Minibinder design against a stress-response A/B barrel domain-containing protein

The target is a stress-response A/B barrel domain-containing protein from Pseudomonadota.

Target sequence: MIPNAKGADVSSISAAQRLNDELRAVGVERFTASDYKPGVVRHIVLFRYQDTVTAAQRQEITQRFLSLQKSQRNGARYIVSIDEGLQSSGEKADQGLQQGFLVTFRSEGDRNFYVGQPIVADPNFYDANHQAFKDFVGPLLARQGVLVFDYTVDQTASGA

Starting binder: MDEEEFIRRLRLFFKSFFKILRALIKALKISKNPEQVFKRIIDFISIQVENLEIIIELYLKSQ

Folding the sequences together gives this model.
């Protein structure tokens, strides 16, 4: 037994586990409702592609990712915006990731509907267009070629 | 993109499309709000047609 993996034990509750607990507590309909936990939610997706991915394929990936903004629920678009761009930091801290996408939602419920699987498995309660995109892009990514980081905006510092 | 890659891309596209469409049809059959599920199916098909057109255009431009 290695009982002193203290950091591992203390940090074993992941965001995925917290979301699963949340889903069980409120039910899938509430968990994915557009008014569930309102606020600005940023969903950051960074890709590194397999070396065999061509410029045409990267163009297709970009076009299809941006087209997800057209996806609808209850007869209306629910995604505030999708921005994309190429990695251009010179700080040598990019971990080889090549392209970034920033998806913005008006609530955690909209984010939960968009993300879908594995947390939300019922197709009544997730975005089918996003699932199709995941099926498309997955085989084109390098091993460990995806970073996803979500946050609900707590504070904003701004200036003109 | 050559013909072999184009056929591979079509095969992958339709595999995903049919999988998801079948899941939505199943959801439609048991839904308490079938009109809403039907609208989602229409939206899905509409967007996937656009995605298919992109694949076809990329192939035709490469010929």
């Amino acid at each position: 037994m290695i009982p002193n993996a203290k950091g591992a034990d203390v940090s074993s509750i992941s965001a995925a586990q917290r979301l699963n607990d949340e889903l069980r507590a409120v039910g899938v309909e509430r968990f994915t409702a557009s008014d569930y936990k309102p606020g600005v939610v940023r969903h950051i997706v960074l890709f590194r592609y397999q070396d065999t991915v061509t410029a045409a394929q990267r163009q297709e990936i970009t076009q299809r990712f941006l087209s997800l903004q057209k996806s609808q629920r209850n007869g209306a678009r629910y995604i505030v915006s999708i921005d994309e761009g190429l990695q251009s930091s010179g700080e040598k801290a990019d971990q080889g990731l090549q392209q970034g996408f920033l998806v913005t939602f008006r609530s955690e419920g909209d984010r939960n509907f968009y993300v879908g699987q594995p947390i939300v498995a019922d197709p009544n309660f997730y975005d089918a267009n996003h699932q199709a995109f995941k099926d498309f892009v997955g085989p084109l990514l390098a091993r460990q070629g995806v970073l996803v980081f979500d946050y609900t905006v707590d504070q904003t510092a701004s200036g003109a | 993109m050559d013909e072999e890659e184009f056929i591979r891309r079509l095969r992958l596209f339709f595999k995903s499309f049919f999988k998801i469409l079948r899941a939505l049809i199943k959801a439609l059959k048991i839904s308490k709000n079938p009109e809403q599920v039907f609208k989602r199916i229409i939206d899905f098909i509409s967007i996937q047609v656009e995605n298919l057109e992109i694949i076809i255009e990329l192939y035709l431009k490469s010929q």

All structures and binding outcomes here come from prediction, and none has been measured.

The first mutant carries A27M in helix 1 of the binder, and predicted affinity is essentially unchanged. The alanine only grazes the target's N124. Methionine reaches both P123 and N124 in that loop, but the binder's A23 loses its hold on P123, so one contact may simply be traded for another. The starting design remains the current lead.

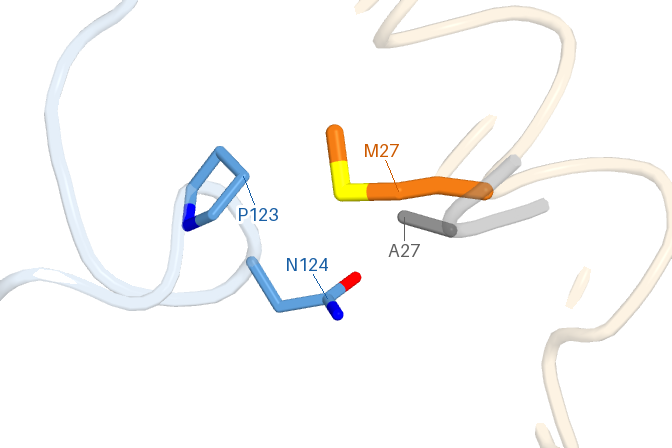
A27M beside the target's P123 and N124, with the old side chain gray, the new one orange and target residues blue. The close-ups each come from a single predicted structure, whose polar contacts are dashed; a bond that most other predictions lack is treated as absent in the text.

F44W, in binder helix 2, is predicted to be harmful. Tryptophan keeps the phenylalanine's packing against the target's A128 and N129 and adds a hydrogen bond to the A128 backbone. However, the binder's D43 loses its contacts with target Q72 and N129. The larger ring may shift how the helix sits, and F44 stays.

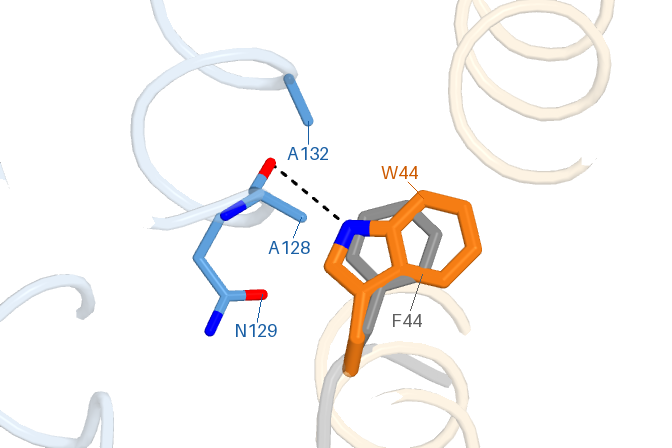
F44W with the target's A128, N129 and A132.

With I47F, a turn further along helix 2, predicted affinity rises. Isoleucine lies against the target's K70, S71 and N129, and phenylalanine extends that contact to S67 and L68. The broad ring probably fills this site more completely, enough to outweigh contacts lost by the binder's D43 and F44. This mutant becomes the current lead.

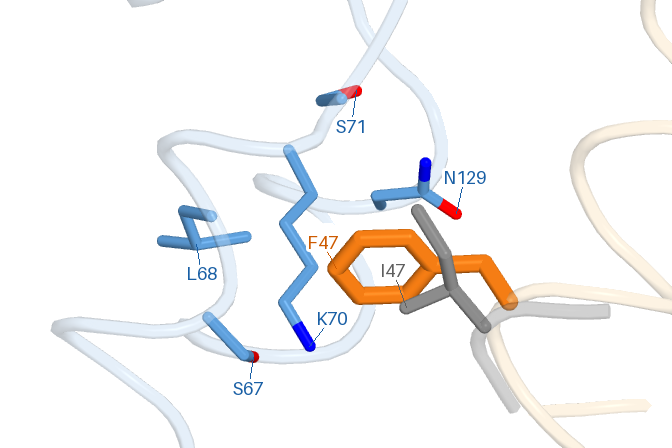
I47F with the target's S67, L68, K70, S71 and N129.

A27Y makes no appreciable difference to predicted affinity. Where alanine only brushes the target's P123 and N124, tyrosine rests on N124 and hydrogen-bonds to it, while the binder's I20 slips off target A128. As with methionine, extra reach at this edge seems to buy little, and alanine is kept.

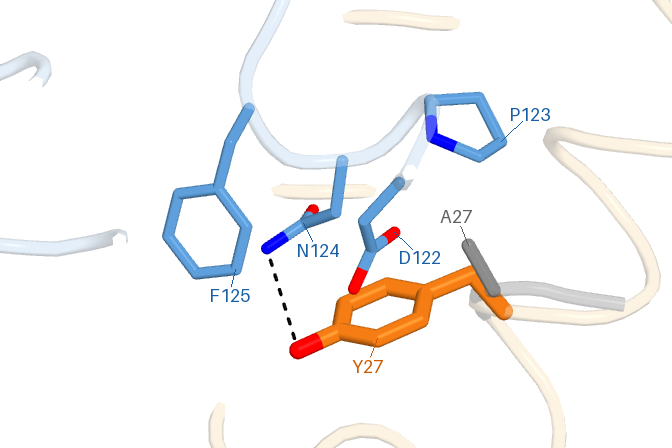
A27Y with the target's D122, P123, N124 and F125.

The paired helix 2 replacements N51E and L58I are computed to be favorable. Asparagine merely sits against the target's R64, whereas glutamate forms a salt bridge with it and a hydrogen bond to S67. Position 58 contacts target E60 with either side chain. The new charge pair is the likelier explanation, but neither replacement is tested alone. Both enter the current lead.

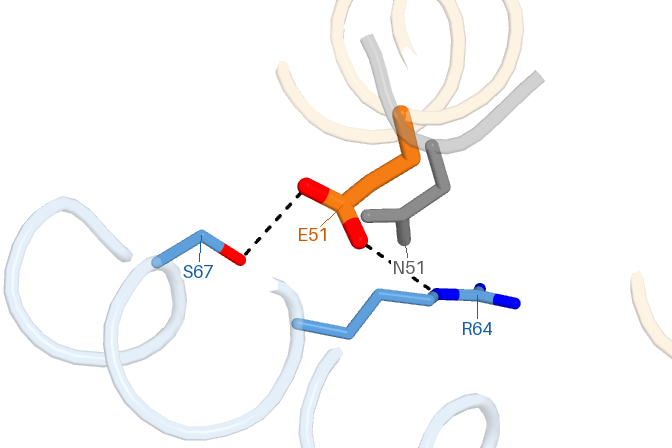
N51E with the target's R64 and S67.

Predicted affinity falls with D43I in helix 2. The aspartate lies against the target's Q72 and hydrogen-bonds to the backbone of N74. Isoleucine cannot make that bond and hardly reaches Q72. A branched hydrophobic side chain may be a poor match for this polar loop, so D43 is retained.

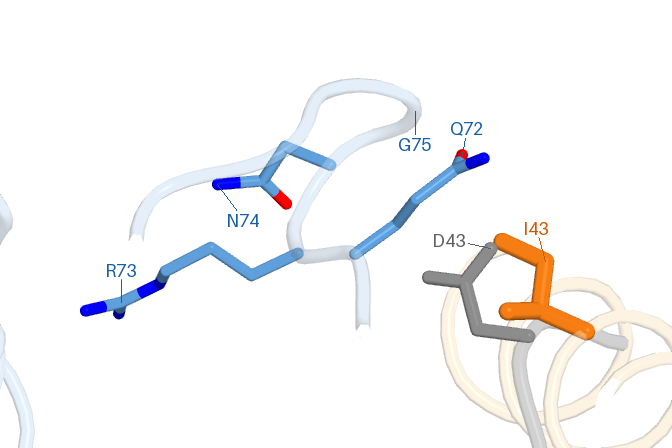
D43I with the target's Q72, R73, N74 and G75.

The next mutant combines S16Y in helix 1 with Q36S in helix 2, and predicted affinity falls sharply. Tyrosine gives up the serine's hydrogen bond to the target's D135 and lies against D135 and F136 instead. At position 36, serine loses the glutamine's hydrogen bond and packing with target N124 and finds no lasting partner. Crowding at 16, the loss at 36, or both could be responsible. Neither replacement is kept.

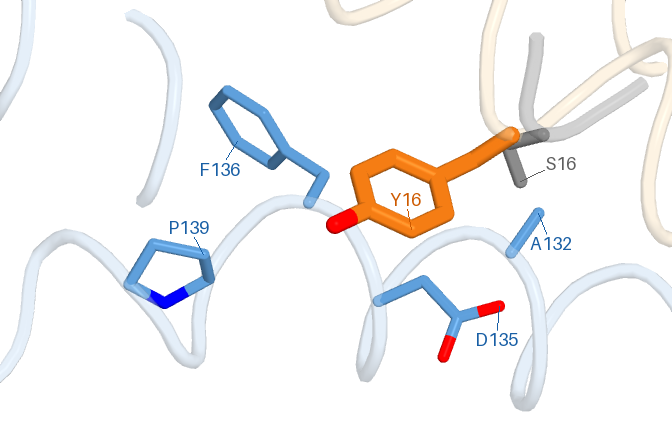
S16Y with the target's A132, D135, F136 and P139.

Together, A23P in helix 1 and D43N in helix 2 are predicted to be harmless, though they bring no gain. Proline settles against the target's P123, which alanine only skims. Asparagine, like isoleucine before it, loses the bond to target N74 and most of the contact with Q72. That loss alone therefore may not explain the D43I result; staying polar could matter, or the proline could be compensating. The current lead is unchanged.

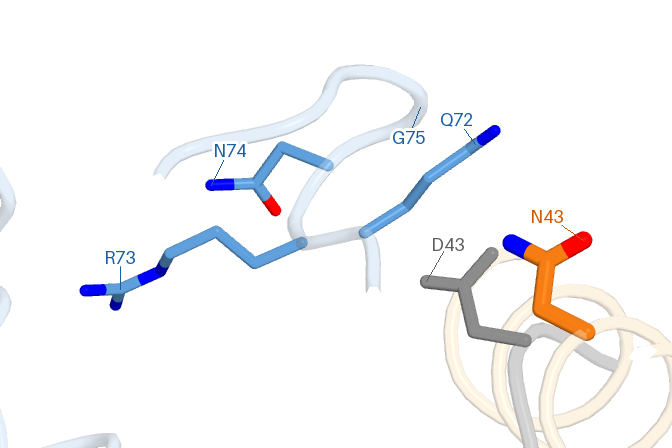
D43N with the target's Q72, R73, N74 and G75.

S16E is computed to be strongly unfavorable. Glutamate lies against the target's D135 and F136 without the serine's hydrogen bond to D135, and the binder's L12 and I20 come away from target F136 and A128. A longer, negative side chain beside an aspartate plausibly both crowds and repels the target helix. This single replacement shows how sensitive position 16 is, and it is dropped.

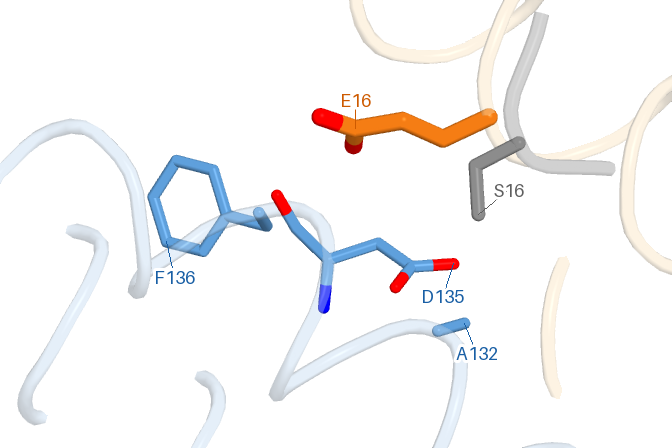
S16E with the target's A132, D135 and F136.

Q36R lowers predicted affinity. Arginine exchanges the glutamine's hydrogen bond to the target's N124 for a salt bridge with target E29, and it lies along N124 and F125. The contacts look no poorer and do not explain the decline. Glutamine stays.

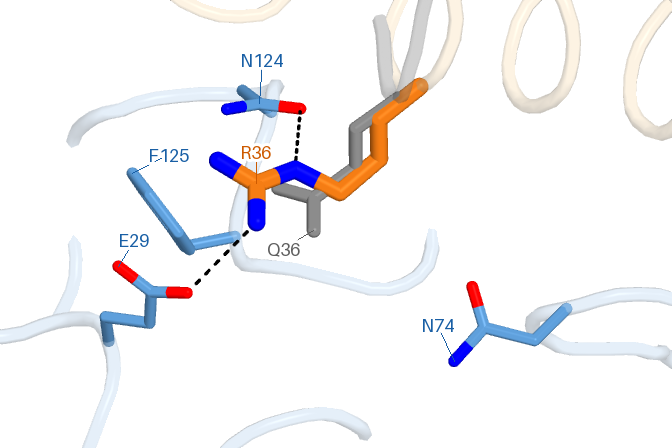
Q36R with the target's E29, N74, N124 and F125.

Shortening the acid with E51D leaves predicted affinity about level. Aspartate preserves both the salt bridge to the target's R64 and the hydrogen bond to S67, and it also packs against R64. The site appears to accept a carboxylate at either length. The current lead keeps E51.

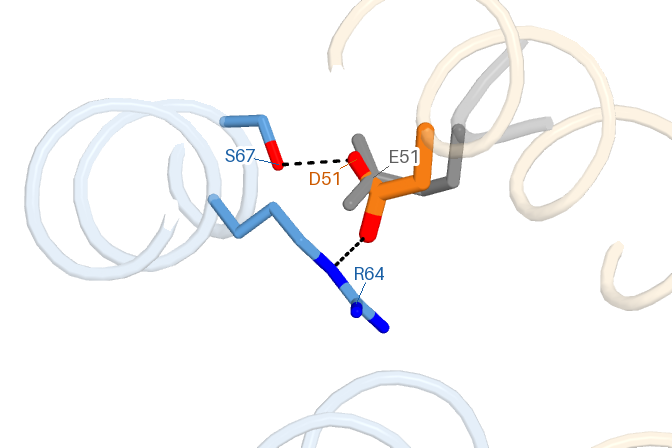
E51D with the target's R64 and S67.

R9S, in helix 1, is predicted to be helpful. Arginine forms a salt bridge with the target's E60 and leans on F136, while serine makes only a hydrogen bond to E60. Meanwhile the binder's M1 gains contact with target A56, and its E5 with target T54. Removing a long side chain may let the start of the helix settle closer, which could be worth more than the salt bridge. This mutant is the new current lead.

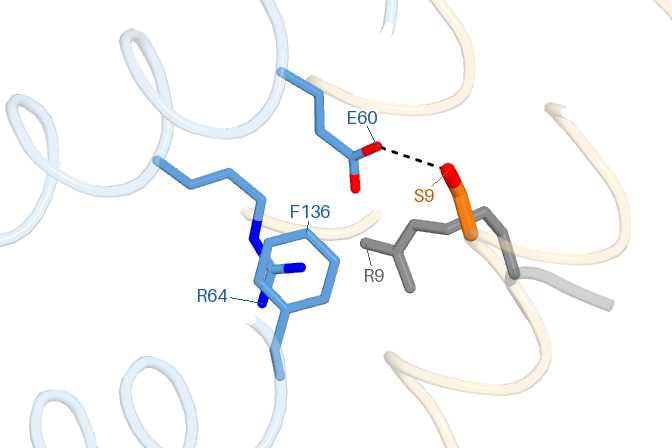
R9S with the target's E60, R64 and F136.

F47P is computed to be unfavorable. Of the ring's contacts with the target's L68, K70, S71 and N129, proline retains only the one with N129. It probably leaves the site underfilled, and because it has no backbone NH it may also distort helix 2. F47 is kept.

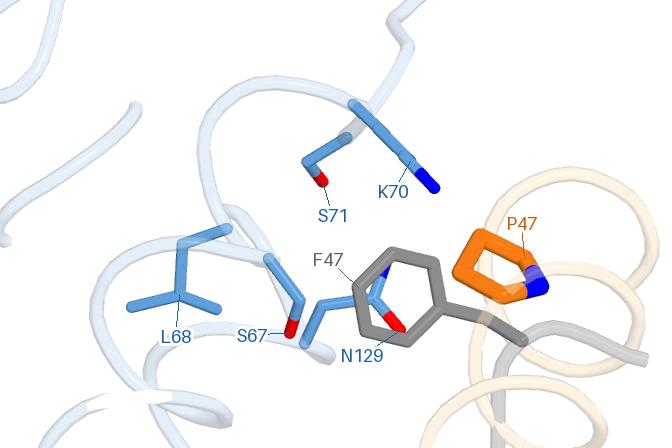
F47P with the target's S67, L68, K70, S71 and N129.

S16D and L24I, both in helix 1, bring a large fall in predicted affinity. In the current lead, serine hydrogen-bonds to the backbone of target A132 and nestles against A132, D135 and F136. Aspartate touches only D135, putting like charges close together, and the binder's L12 and K19 lose packing as well. Position 24 contacts target A128 either way. Given the S16E result, the acid is the likely cause, although the pair is not separated. Both are discarded.

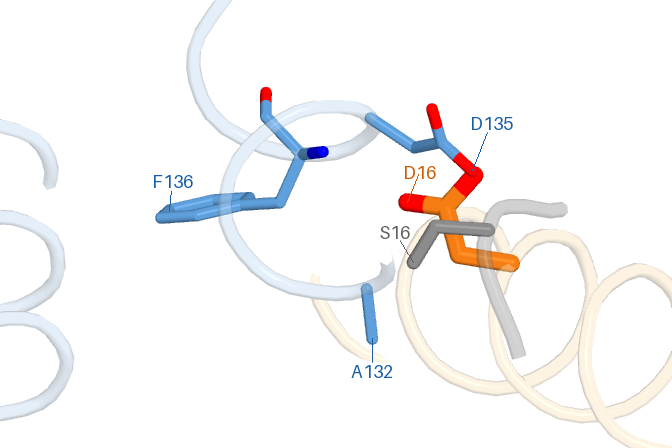
S16D with the target's A132, D135 and F136.

Predicted affinity rises when S16A in helix 1 is paired with R40K in helix 2. Alanine loses the serine's hydrogen bond but still fits against the target's A132, D135 and F136, and the binder's F13 now reaches F136 too. Lysine reproduces the arginine's hydrogen bonds to the backbone of target P123 and Y126 and its packing on N124. A small, helix-favoring residue at 16 would suit a tight fit, but the gain cannot be assigned to either replacement. The current lead takes both.

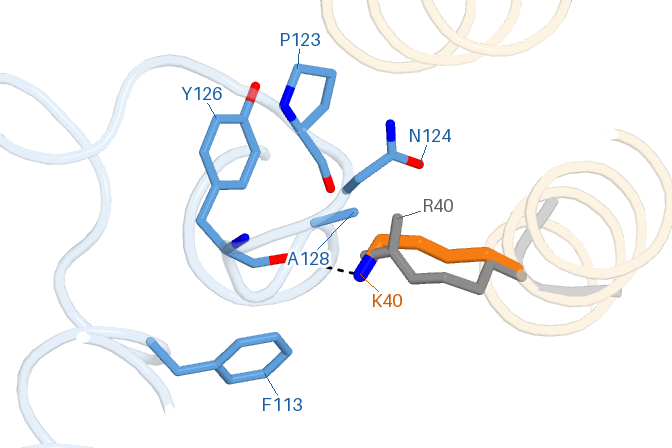
R40K with the target's F113, P123, N124, Y126 and A128.

I55T, late in helix 2, is computed to be neutral. Isoleucine lies across the target's E60 and R64. Threonine lets go of R64 but adds a hydrogen bond to E60, which appears to be an even exchange. I55 remains.

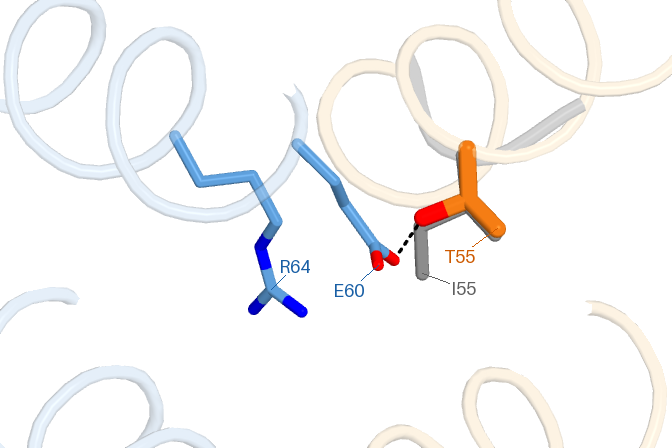
I55T with the target's E60 and R64.

The helix 1 replacement L24D is predicted to be harmful. Leucine makes only glancing contact with the target's P123 and A128, and aspartate with P123 alone, while the binder's K40 loses its packing on target N124. These small changes explain little. The charge may be poorly accommodated here, or leucine may help hold the binder's own helices together. L24 is retained.

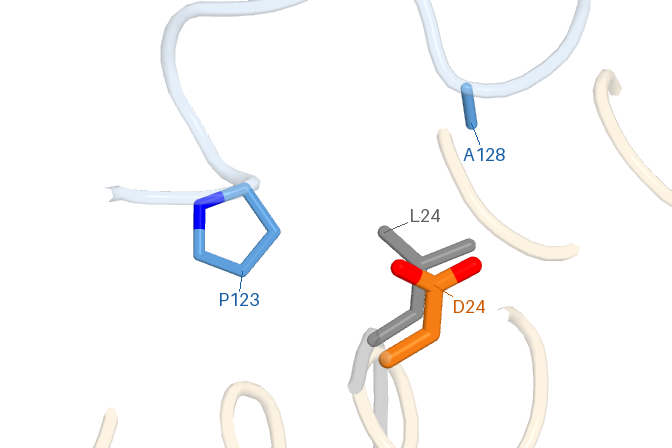
L24D with the target's P123 and A128.

With F47I, which restores the starting residue, predicted affinity falls. Isoleucine contacts the target's N129 but misses L68, K70 and S71, all of which phenylalanine covers. This agrees with I47F and F47P in suggesting that the site needs the ring's reach, and the current lead stands.

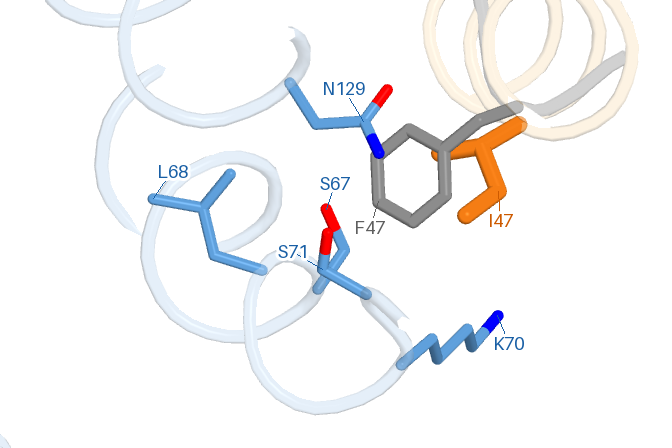
F47I with the target's S67, L68, K70, S71 and N129.

The best design overall is the current lead, carrying R9S, S16A, R40K, I47F, N51E and L58I. Its predicted affinity is far above that of the starting design, and its interface is modelled with confidence.

Final binder: MDEEEFIRSLRLFFKAFFKILRALIKALKISKNPEQVFKKIIDFISFQVEELEIIIEIYLKSQ

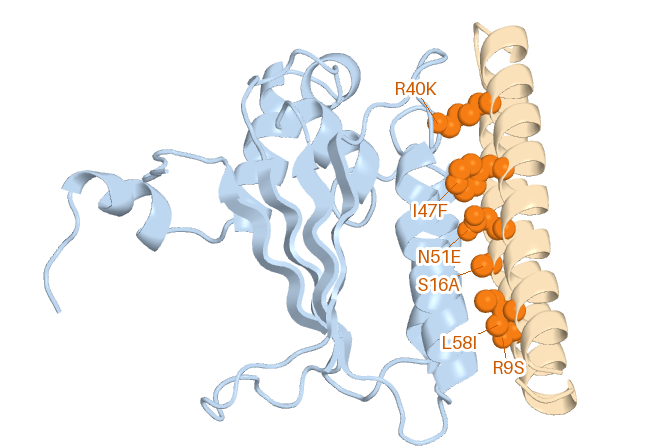
The whole final complex, with the target pale blue, the binder pale orange and side chains that differ from the start as orange spheres.

Against this target, the predictions favor two helices with side chains closely sized to their sites. On binder helix 1, L12, F13, A16 and I20 give nonpolar cover to the target helix running from A128 to L140, and K19 pairs with target D135. Position 16 does best with a small, uncharged residue such as alanine or serine. At position 9, serine facing target E60 is preferred to arginine.

On binder helix 2, the predictions favor phenylalanine at 47, against target L68, K70, S71 and N129, and phenylalanine over tryptophan at 44. Either acid suits 51, facing target R64 and S67. Lysine or arginine at 40 bonds to the target backbone at P123 and Y126, and Q48 bonds to target N129. The binder's I54, I55 and I58 cover the target from Q59 to R64, with threonine tolerated at 55.

The predictions argue most strongly against acidic or bulky residues at binder position 16. They also disfavor isoleucine or proline at 47, isoleucine at 43, arginine at 36 and aspartate at 24, while larger side chains at 27 offer no computed benefit.